Side-chain swaps in an antibody Fv modelled against a DUF2384 protein

The target was a DUF2384 domain-containing protein from Acetobacteraceae, possibly represented here by a single domain. The binding site comprised its C-terminal tail and the neighbouring helices and loop. All structures, and the effect of every swap, came from computational prediction rather than measurement.

Target sequence: MYPVTVAKVAAALGGTRTLGAVPSTVGELAEAVAHGLPRGVVREIAANAAPRGKEARQVVADLVVSPATLKRNERLSPSASERAERLARVVALAQQALGDADQARIWLNEPHSLLDGRQPIHVAATDLGARQVERILVNIEYGLPI

Starting Fv: VH: QVQLVQSGAEVKKPGESVKVSCKASGYTVTDRAIHWVRQAPGQGLEWMGWILSVLGLDQYNEKFKGRVTITADKSTSTAYMELSSLRSEDTAVYYCARPHGYREYWGQGTTVTVSS VL: DIQMTQSPSSLSASVGDRVTITCKASQNIGSYVAWYQQKPGKAPKLLISSYLGLLSGVPSRFSGSGSGTDFTLTISSLQPEDFATYFCQQQYSKRMTFGQGTKVEIK

In silico complex, binder last:
Amino acid sequence: MYPVTVAKVAAALGGTRTLGAVPSTVGELAEAVAHGLPRGVVREIAANAAPRGKEARQVVADLVVSPATLKRNERLSPSASERAERLARVVALAQQALGDADQARIWLNEPHSLLDGRQPIHVAATDLGARQVERILVNIEYGLPI
Amino acid sequence: QVQLVQSGAEVKKPGESVKVSCKASGYTVTDRAIHWVRQAPGQGLEWMGWILSVLGLDQYNEKFKGRVTITADKSTSTAYMELSSLRSEDTAVYYCARPHGYREYWGQGTTVTVSS
Amino acid sequence: DIQMTQSPSSLSASVGDRVTITCKASQNIGSYVAWYQQKPGKAPKLLISSYLGLLSGVPSRFSGSGSGTDFTLTISSLQPEDFATYFCQQQYSKRMTFGQGTKVEIK
Repeated sequence: MYPVTVAKVAAALGGTRTLGAVPSTVGELAEAVAHGLPRGVVREIAANAAPRGKEARQVVADLVVSPATLKRNERLSPSASERAERLARVVALAQQALGDADQARIWLNEPHSLLDGRQPIHVAATDLGARQVERILVNIEYGLPI
Repeated sequence: QVQLVQSGAEVKKPGESVKVSCKASGYTVTDRAIHWVRQAPGQGLEWMGWILSVLGLDQYNEKFKGRVTITADKSTSTAYMELSSLRSEDTAVYYCARPHGYREYWGQGTTVTVSS
Repeated sequence: DIQMTQSPSSLSASVGDRVTITCKASQNIGSYVAWYQQKPGKAPKLLISSYLGLLSGVPSRFSGSGSGTDFTLTISSLQPEDFATYFCQQQYSKRMTFGQGTKVEIK
């Protein structure tokens, strides 16, 4: 089961303003990813996930795509789009589980003892890491001990 | 504002059952896990189990050998913990609790006394 | 079951003191530890969660540290309202267990 609604993932990607036609199902989101997301999603993810400051936002943006590639292309490659969706999903789930966008941002950037002292947003840069972060957030959301 | 209000004190004899209620307000009781924890006089805390009805999940402390049943009723927003085949060592204060995000809410506690 | 052993069982301290409570797990539990405060006649209050660190509304003078088997709750500057019993809890296994408690008395 997708741990957060497609609508919340789309919002973390920048919503209608960035995406145009907003996907409403997992299938529609998967198609959008396969065709390549608009480059503007990178700025939206960084704004939602990074601490304040241009440098911090660039560090998060670099998890999706290089600045040079971003500057040259209006759409992300399918692989960069997959990384963008994965990070957006983690951001959306953090916002849902913590109930506050600012607290989600803080949590995503604090070294976490259950992640070997690594920051959740950086752990989520890989598929397996994102699963670890999502499991923690699901437990927070539902009040589970595991 | 989230609040958990438990039923009143109970006095029971060995072999009987007790069913403690925990009425939730400010949210739907089935949407988050609700935990039951007890504390015998002068003792520490003992986790009994939890239920997460929206996902059909639960977990029980096997110490109780199936004597404990945790349920939730969405229409009344009330969770229940039933402990059967009571023993004197089951004398304790029983708490319900709901963790969510940066908050964890507890009921006021229900004293159950089991005496022969 | 994973046993959690707290020390000391009780202590007395003055307002402003730095207070340290330790908890030792019977096996490696990573960082899956939580800390509770309980005042007489009241439900326990979660102070520090393994998932979230310090909970909302909990003063920053409370902090948790440690990993593996040895864990510490620190109160950096004890206040009169901190008179209570403190419990650690392992959250590593589904059969969660608590330490036996540490009673903190204010002089």

Heavy- and light-chain residues carry the prefixes H: and L:, and unprefixed residues belong to the target. Numbering is sequential along each chain rather than by an antibody scheme. Each design was built on and compared with the baseline, the best sequence up to that point.

Design 1 combined L:p.Tyr51Asp with L:p.Lys94Met and was predicted to bind far worse. In CDR-L2, L:Tyr51 had lain against Leu114, Ile136, Asn139, Ile140, Pro145 and Ile146, hydrogen-bonding to Asn139 and, through its backbone, to Trp107 and His112. L:Lys94 in CDR-L3 had only grazed Ile146. The variant could not be placed reliably, plausibly because a carboxylate is costly to bury among mostly nonpolar side chains.

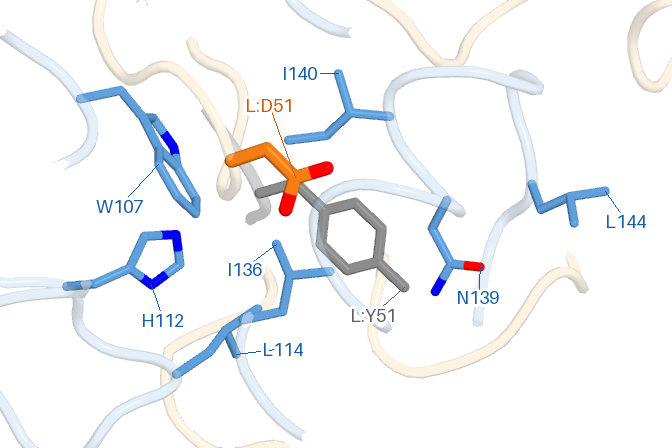
L:p.Tyr51Asp near Leu114, Ile136 and Ile140, with the old side chain gray, the new one orange and target residues blue. In every panel, a dashed line is a polar contact in that particular model; the discussion ignores those that don't recur across predictions.

Design 2, carrying H:p.Pro99Ile and L:p.Leu52Ser, underperformed in silico. H:Pro99 in CDR-H3 had rested on Gly143, and L:Leu52 on Ile140. No dependable pose emerged. Serine offers little nonpolar surface to an isoleucine, and removing proline may have loosened the heavy-chain loop.

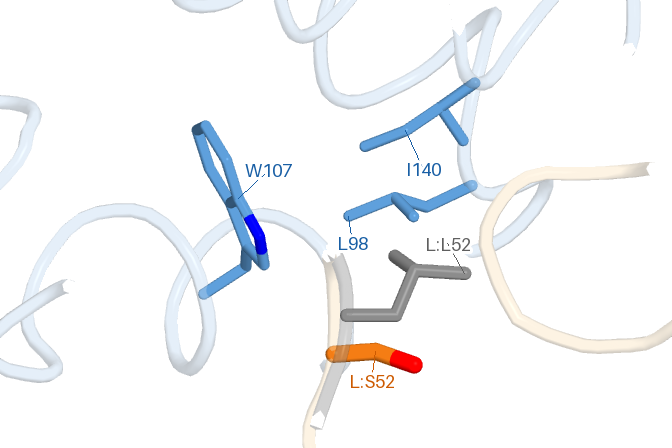
L:p.Leu52Ser beside Leu98, Trp107 and Ile140.

With H:p.Trp50Glu and L:p.Tyr51Thr, design 3 was far inferior by the score. H:Trp50 in CDR-H2 had covered Leu144 and Pro145 of the tail. Two aromatic rings thus gave way to a charged and a small polar side chain, probably leaving hydrophobic surface unmatched, and the placement became uncertain.

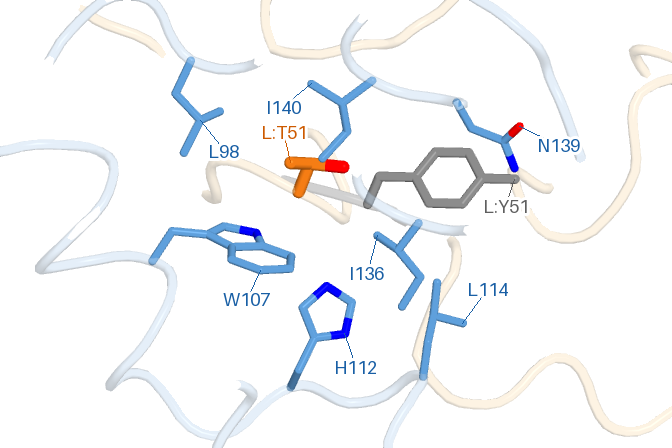
L:p.Tyr51Thr among Trp107, His112, Leu114 and Ile140.

Design 4 introduced L:p.Tyr51Leu and L:p.Gln91Ser and was predicted to bind better. L:Leu51 kept the backbone hydrogen bonds to Trp107 and His112 and still lay against Asn139 and Ile140, although it gave up tyrosine's wider reach and its hydrogen bond to Asn139. In CDR-L3, L:Ser91 brushed Pro145 and Ile146, where glutamine had brushed Pro145, and elsewhere H:Leu55 met Met1. These contacts did not readily explain the gain, but the ring was evidently dispensable in this pairing. Both swaps entered the baseline.

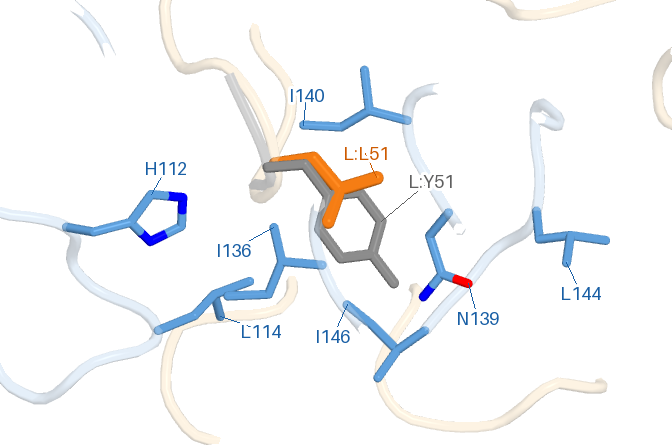
L:p.Tyr51Leu with Leu114, Ile136, Asn139 and Ile140.

The CDR-H1 swaps H:p.Asp31Asn and H:p.Ala33Met made design 5 far inferior by the score. H:Asp31 had been marginal to Tyr142, whereas H:Ala33 had formed a backbone-to-backbone hydrogen bond with it and sat against Gly143. The model found no convincing arrangement. Methionine may have been too long for a place where the main chains approached so closely.

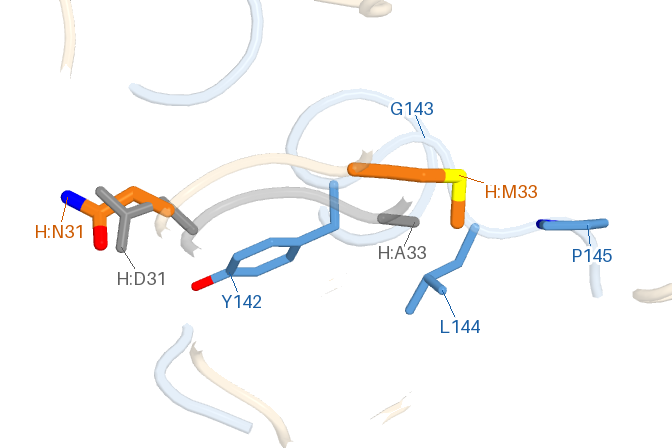
H:p.Ala33Met and H:p.Asp31Asn alongside Tyr142, Gly143 and Leu144.

Design 6 paired L:p.Tyr32Phe with L:p.Leu51Ile and underperformed heavily in silico, yielding no reliable pose. L:Tyr32 in CDR-L1 had contacted Leu114 and Ile146. Both swaps were chemically conservative, but one removed a hydroxyl and the other moved a branch next to the backbone that bonded to Trp107 and His112. Such branching, shared with threonine in design 3, may have fitted poorly there.

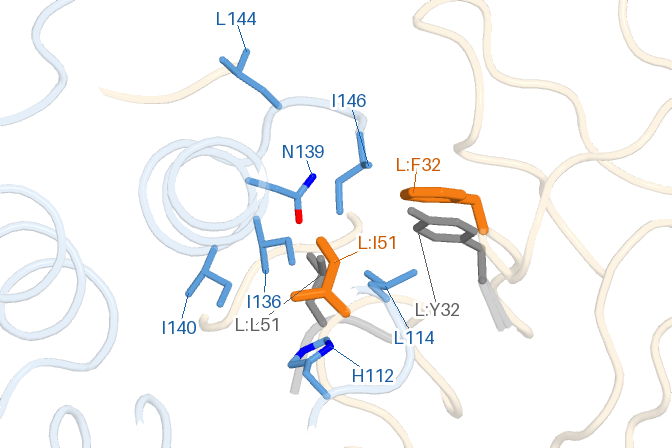
L:p.Leu51Ile and L:p.Tyr32Phe near Leu114, Asn139, Ile140 and Ile146.

For design 7, H:p.Tyr102Leu and L:p.Leu52Trp, the prediction was worse binding. In CDR-H3, H:Tyr102 had spanned Leu98 and Gln103, while leucine reached only Leu98. L:Trp52 retained Ile140 and added Leu98. However, L:Leu51 lost its hydrogen bond to Trp107 and its contact with Asn139, and H:Pro99 left Gly143. The larger ring may have gained surface at its neighbours' expense.

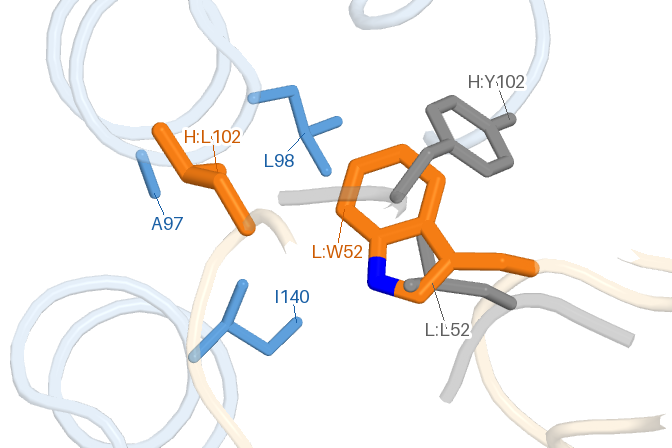
L:p.Leu52Trp and H:p.Tyr102Leu next to Ala97, Leu98 and Ile140.

Design 8 contained H:p.Tyr102Asp and L:p.Ser50Ala and was predicted to bind much worse. The affected residues had contacted Leu98 and Gln103 on the heavy side and Leu114 on the light side. No pose could be trusted. Aspartate, short and charged, was probably a poor partner for Leu98, although the lost serine hydroxyl could also have mattered.

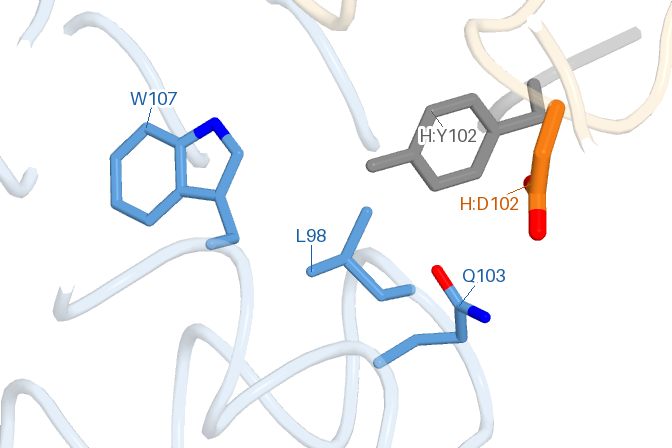
H:p.Tyr102Asp facing Leu98, Gln103 and Trp107.

H:p.Leu52Met and H:p.Gly101Leu left design 9 far inferior by the score. H:Leu52 in CDR-H2 had nestled against Tyr142 and Leu144, and H:Gly101 in CDR-H3 had made a main-chain hydrogen bond with Ile140. The complex was no longer well defined. Glycine allows close approach and unusual backbone angles, either of which a leucine might have prevented.

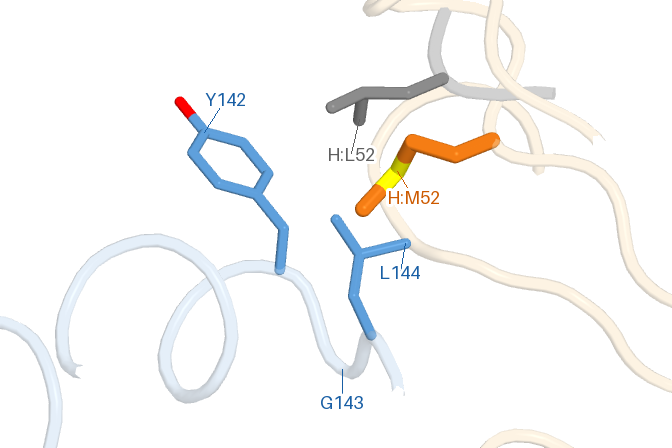
H:p.Leu52Met by Tyr142, Gly143 and Leu144.

Design 10, with H:p.Leu52Ile and H:p.Gly101Val, underperformed by a wide margin in silico and gave no credible placement. Isoleucine preserved the size and hydrophobicity presented to Tyr142 and Leu144, which cast suspicion on the loss of glycine opposite Ile140. The two effects were nevertheless not separated.

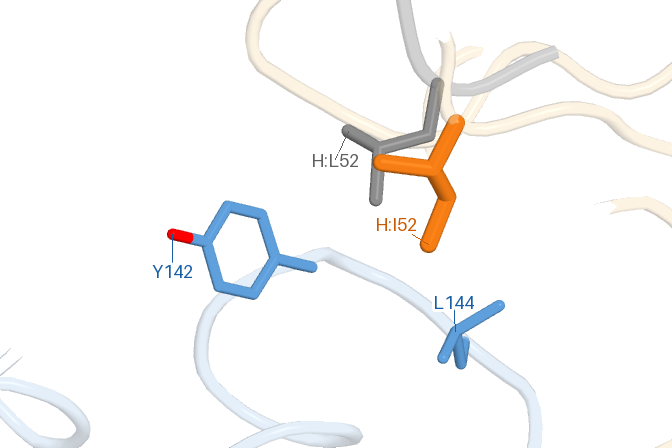
H:p.Leu52Ile adjacent to Tyr142 and Leu144.

Design 11 brought together H:p.Leu52Phe and L:p.Tyr32Asp and was predicted to bind far worse. Its position on the target was unresolved. Phenylalanine may have crowded Tyr142 and Leu144, while aspartate put a charge where a ring had met Leu114 and Ile146.

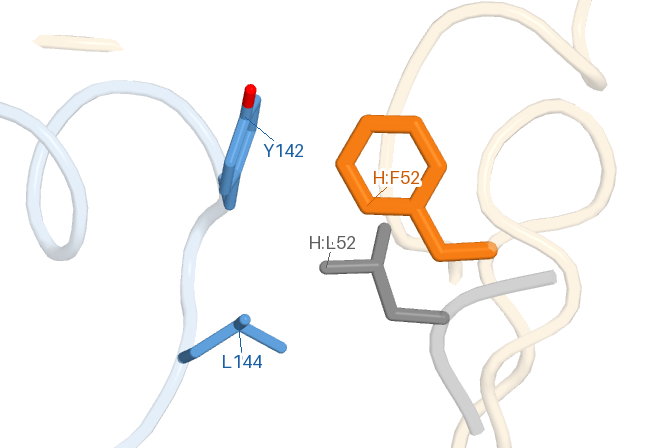
H:p.Leu52Phe opposite Tyr142 and Leu144.

In design 12, H:p.His35Arg and L:p.Tyr32Asp proved greatly inferior by the score. H:His35 in CDR-H1 had hydrogen-bonded to the Gly143 backbone and contacted Pro145. No reliable complex was obtained. Arginine may have been too long to reproduce that bond, although the aspartate shared with design 11 could have sufficed to explain both losses.

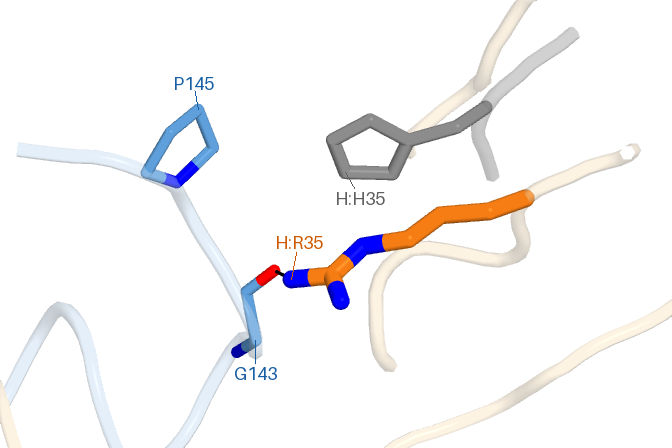
H:p.His35Arg close to Gly143 and Pro145.

Design 13 carried H:p.Glu104Gln and L:p.Leu54Ser and strongly outperformed the baseline in silico. Neither original residue had made a steady target contact, nor did H:Gln104 in CDR-H3, but L:Ser54 in CDR-L2 hydrogen-bonded to Glu110. The pose also shifted. H:Ala33 now lay against Tyr142, and H:His35 bonded to the Tyr142 backbone and contacted Leu144. H:Arg32 lost its packing against Glu141 and Tyr142 and its bond to the Glu141 backbone, but kept their salt bridge. A hydroxyl suits a nearby carboxylate, yet removing the heavy-chain charge may also have helped indirectly. Both swaps were carried forward.

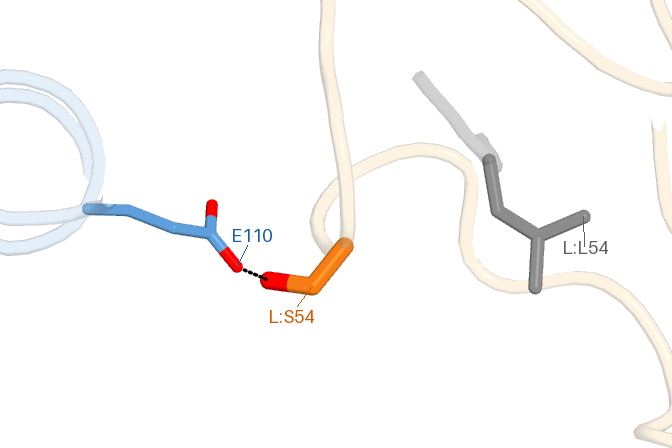
L:p.Leu54Ser with Glu110.

Design 14, bearing L:p.Ser31Ile and the reversion L:p.Ser91Gln, was predicted to bind much worse. In the baseline, L:Ser31 in CDR-L1 had contacted Leu114, and L:Ser91 had hydrogen-bonded to Asn139 through both backbone and side chain. L:Ile31 met Ser113 instead, and L:Gln91 only skimmed Pro145 and Ile146. The pose moved, with CDR-H1 returning toward its earlier contacts. Small residues at these positions may have permitted the close approach to Asn139.

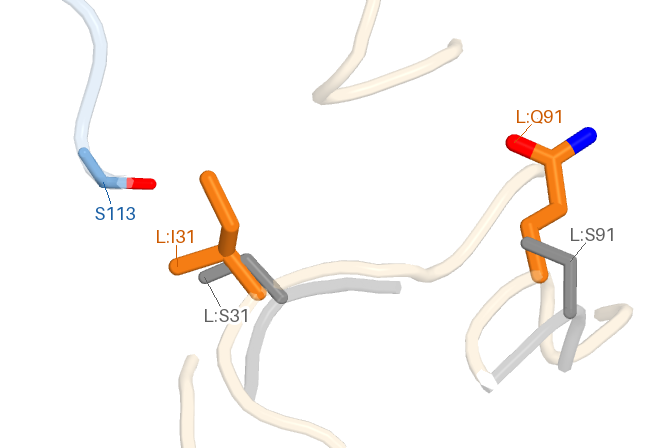
L:p.Ser91Gln and L:p.Ser31Ile, drawn with Ser113.

Design 13 was the best overall, with a confidently modelled interface and far better predicted binding than the starting Fv. It contained H:p.Glu104Gln, L:p.Tyr51Leu, L:p.Leu54Ser and L:p.Gln91Ser.

Final Fv: VH: QVQLVQSGAEVKKPGESVKVSCKASGYTVTDRAIHWVRQAPGQGLEWMGWILSVLGLDQYNEKFKGRVTITADKSTSTAYMELSSLRSEDTAVYYCARPHGYRQYWGQGTTVTVSS VL: DIQMTQSPSSLSASVGDRVTITCKASQNIGSYVAWYQQKPGKAPKLLISSLLGSLSGVPSRFSGSGSGTDFTLTISSLQPEDFATYFCQQSYSKRMTFGQGTKVEIK

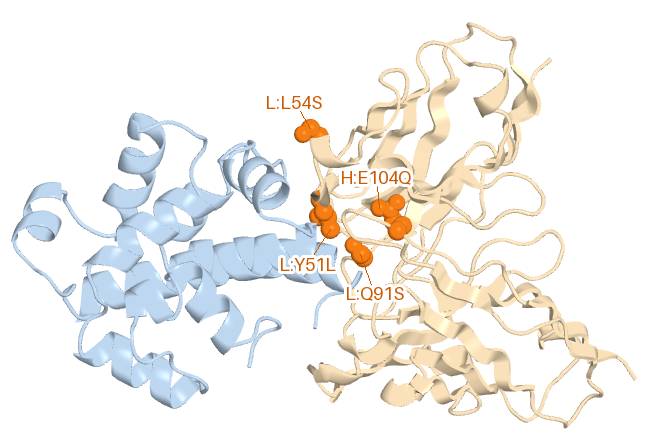
The final complex, with the target pale blue, the binder pale orange and side chains differing from the start as orange spheres.

Because swaps came in pairs, preferences at single positions remained inferences. Along the tail, the predictions favored hydrophobic H:Trp50 and H:Leu52 against Leu144, Ile146 and Tyr142, a small H:Ala33, H:His35 and H:Gly101 for bonds to the target backbone, and H:Arg32 opposite Glu141. Across the helices and loop, they favored leucine at L:51 and L:52 against Ile140, with the L:51 backbone bonded to Trp107 and His112. Tyrosine was preferred at L:32 against Leu114 and at H:102 against Leu98 and Gln103, both also contacted by L:Leu55. Small hydroxyl side chains at L:54 and L:91 suited Glu110 and Asn139, alongside a neutral H:104. The predictions argued against acidic residues on the nonpolar patches, added bulk at H:33, H:35 or H:101, and branching next to the backbone at L:51.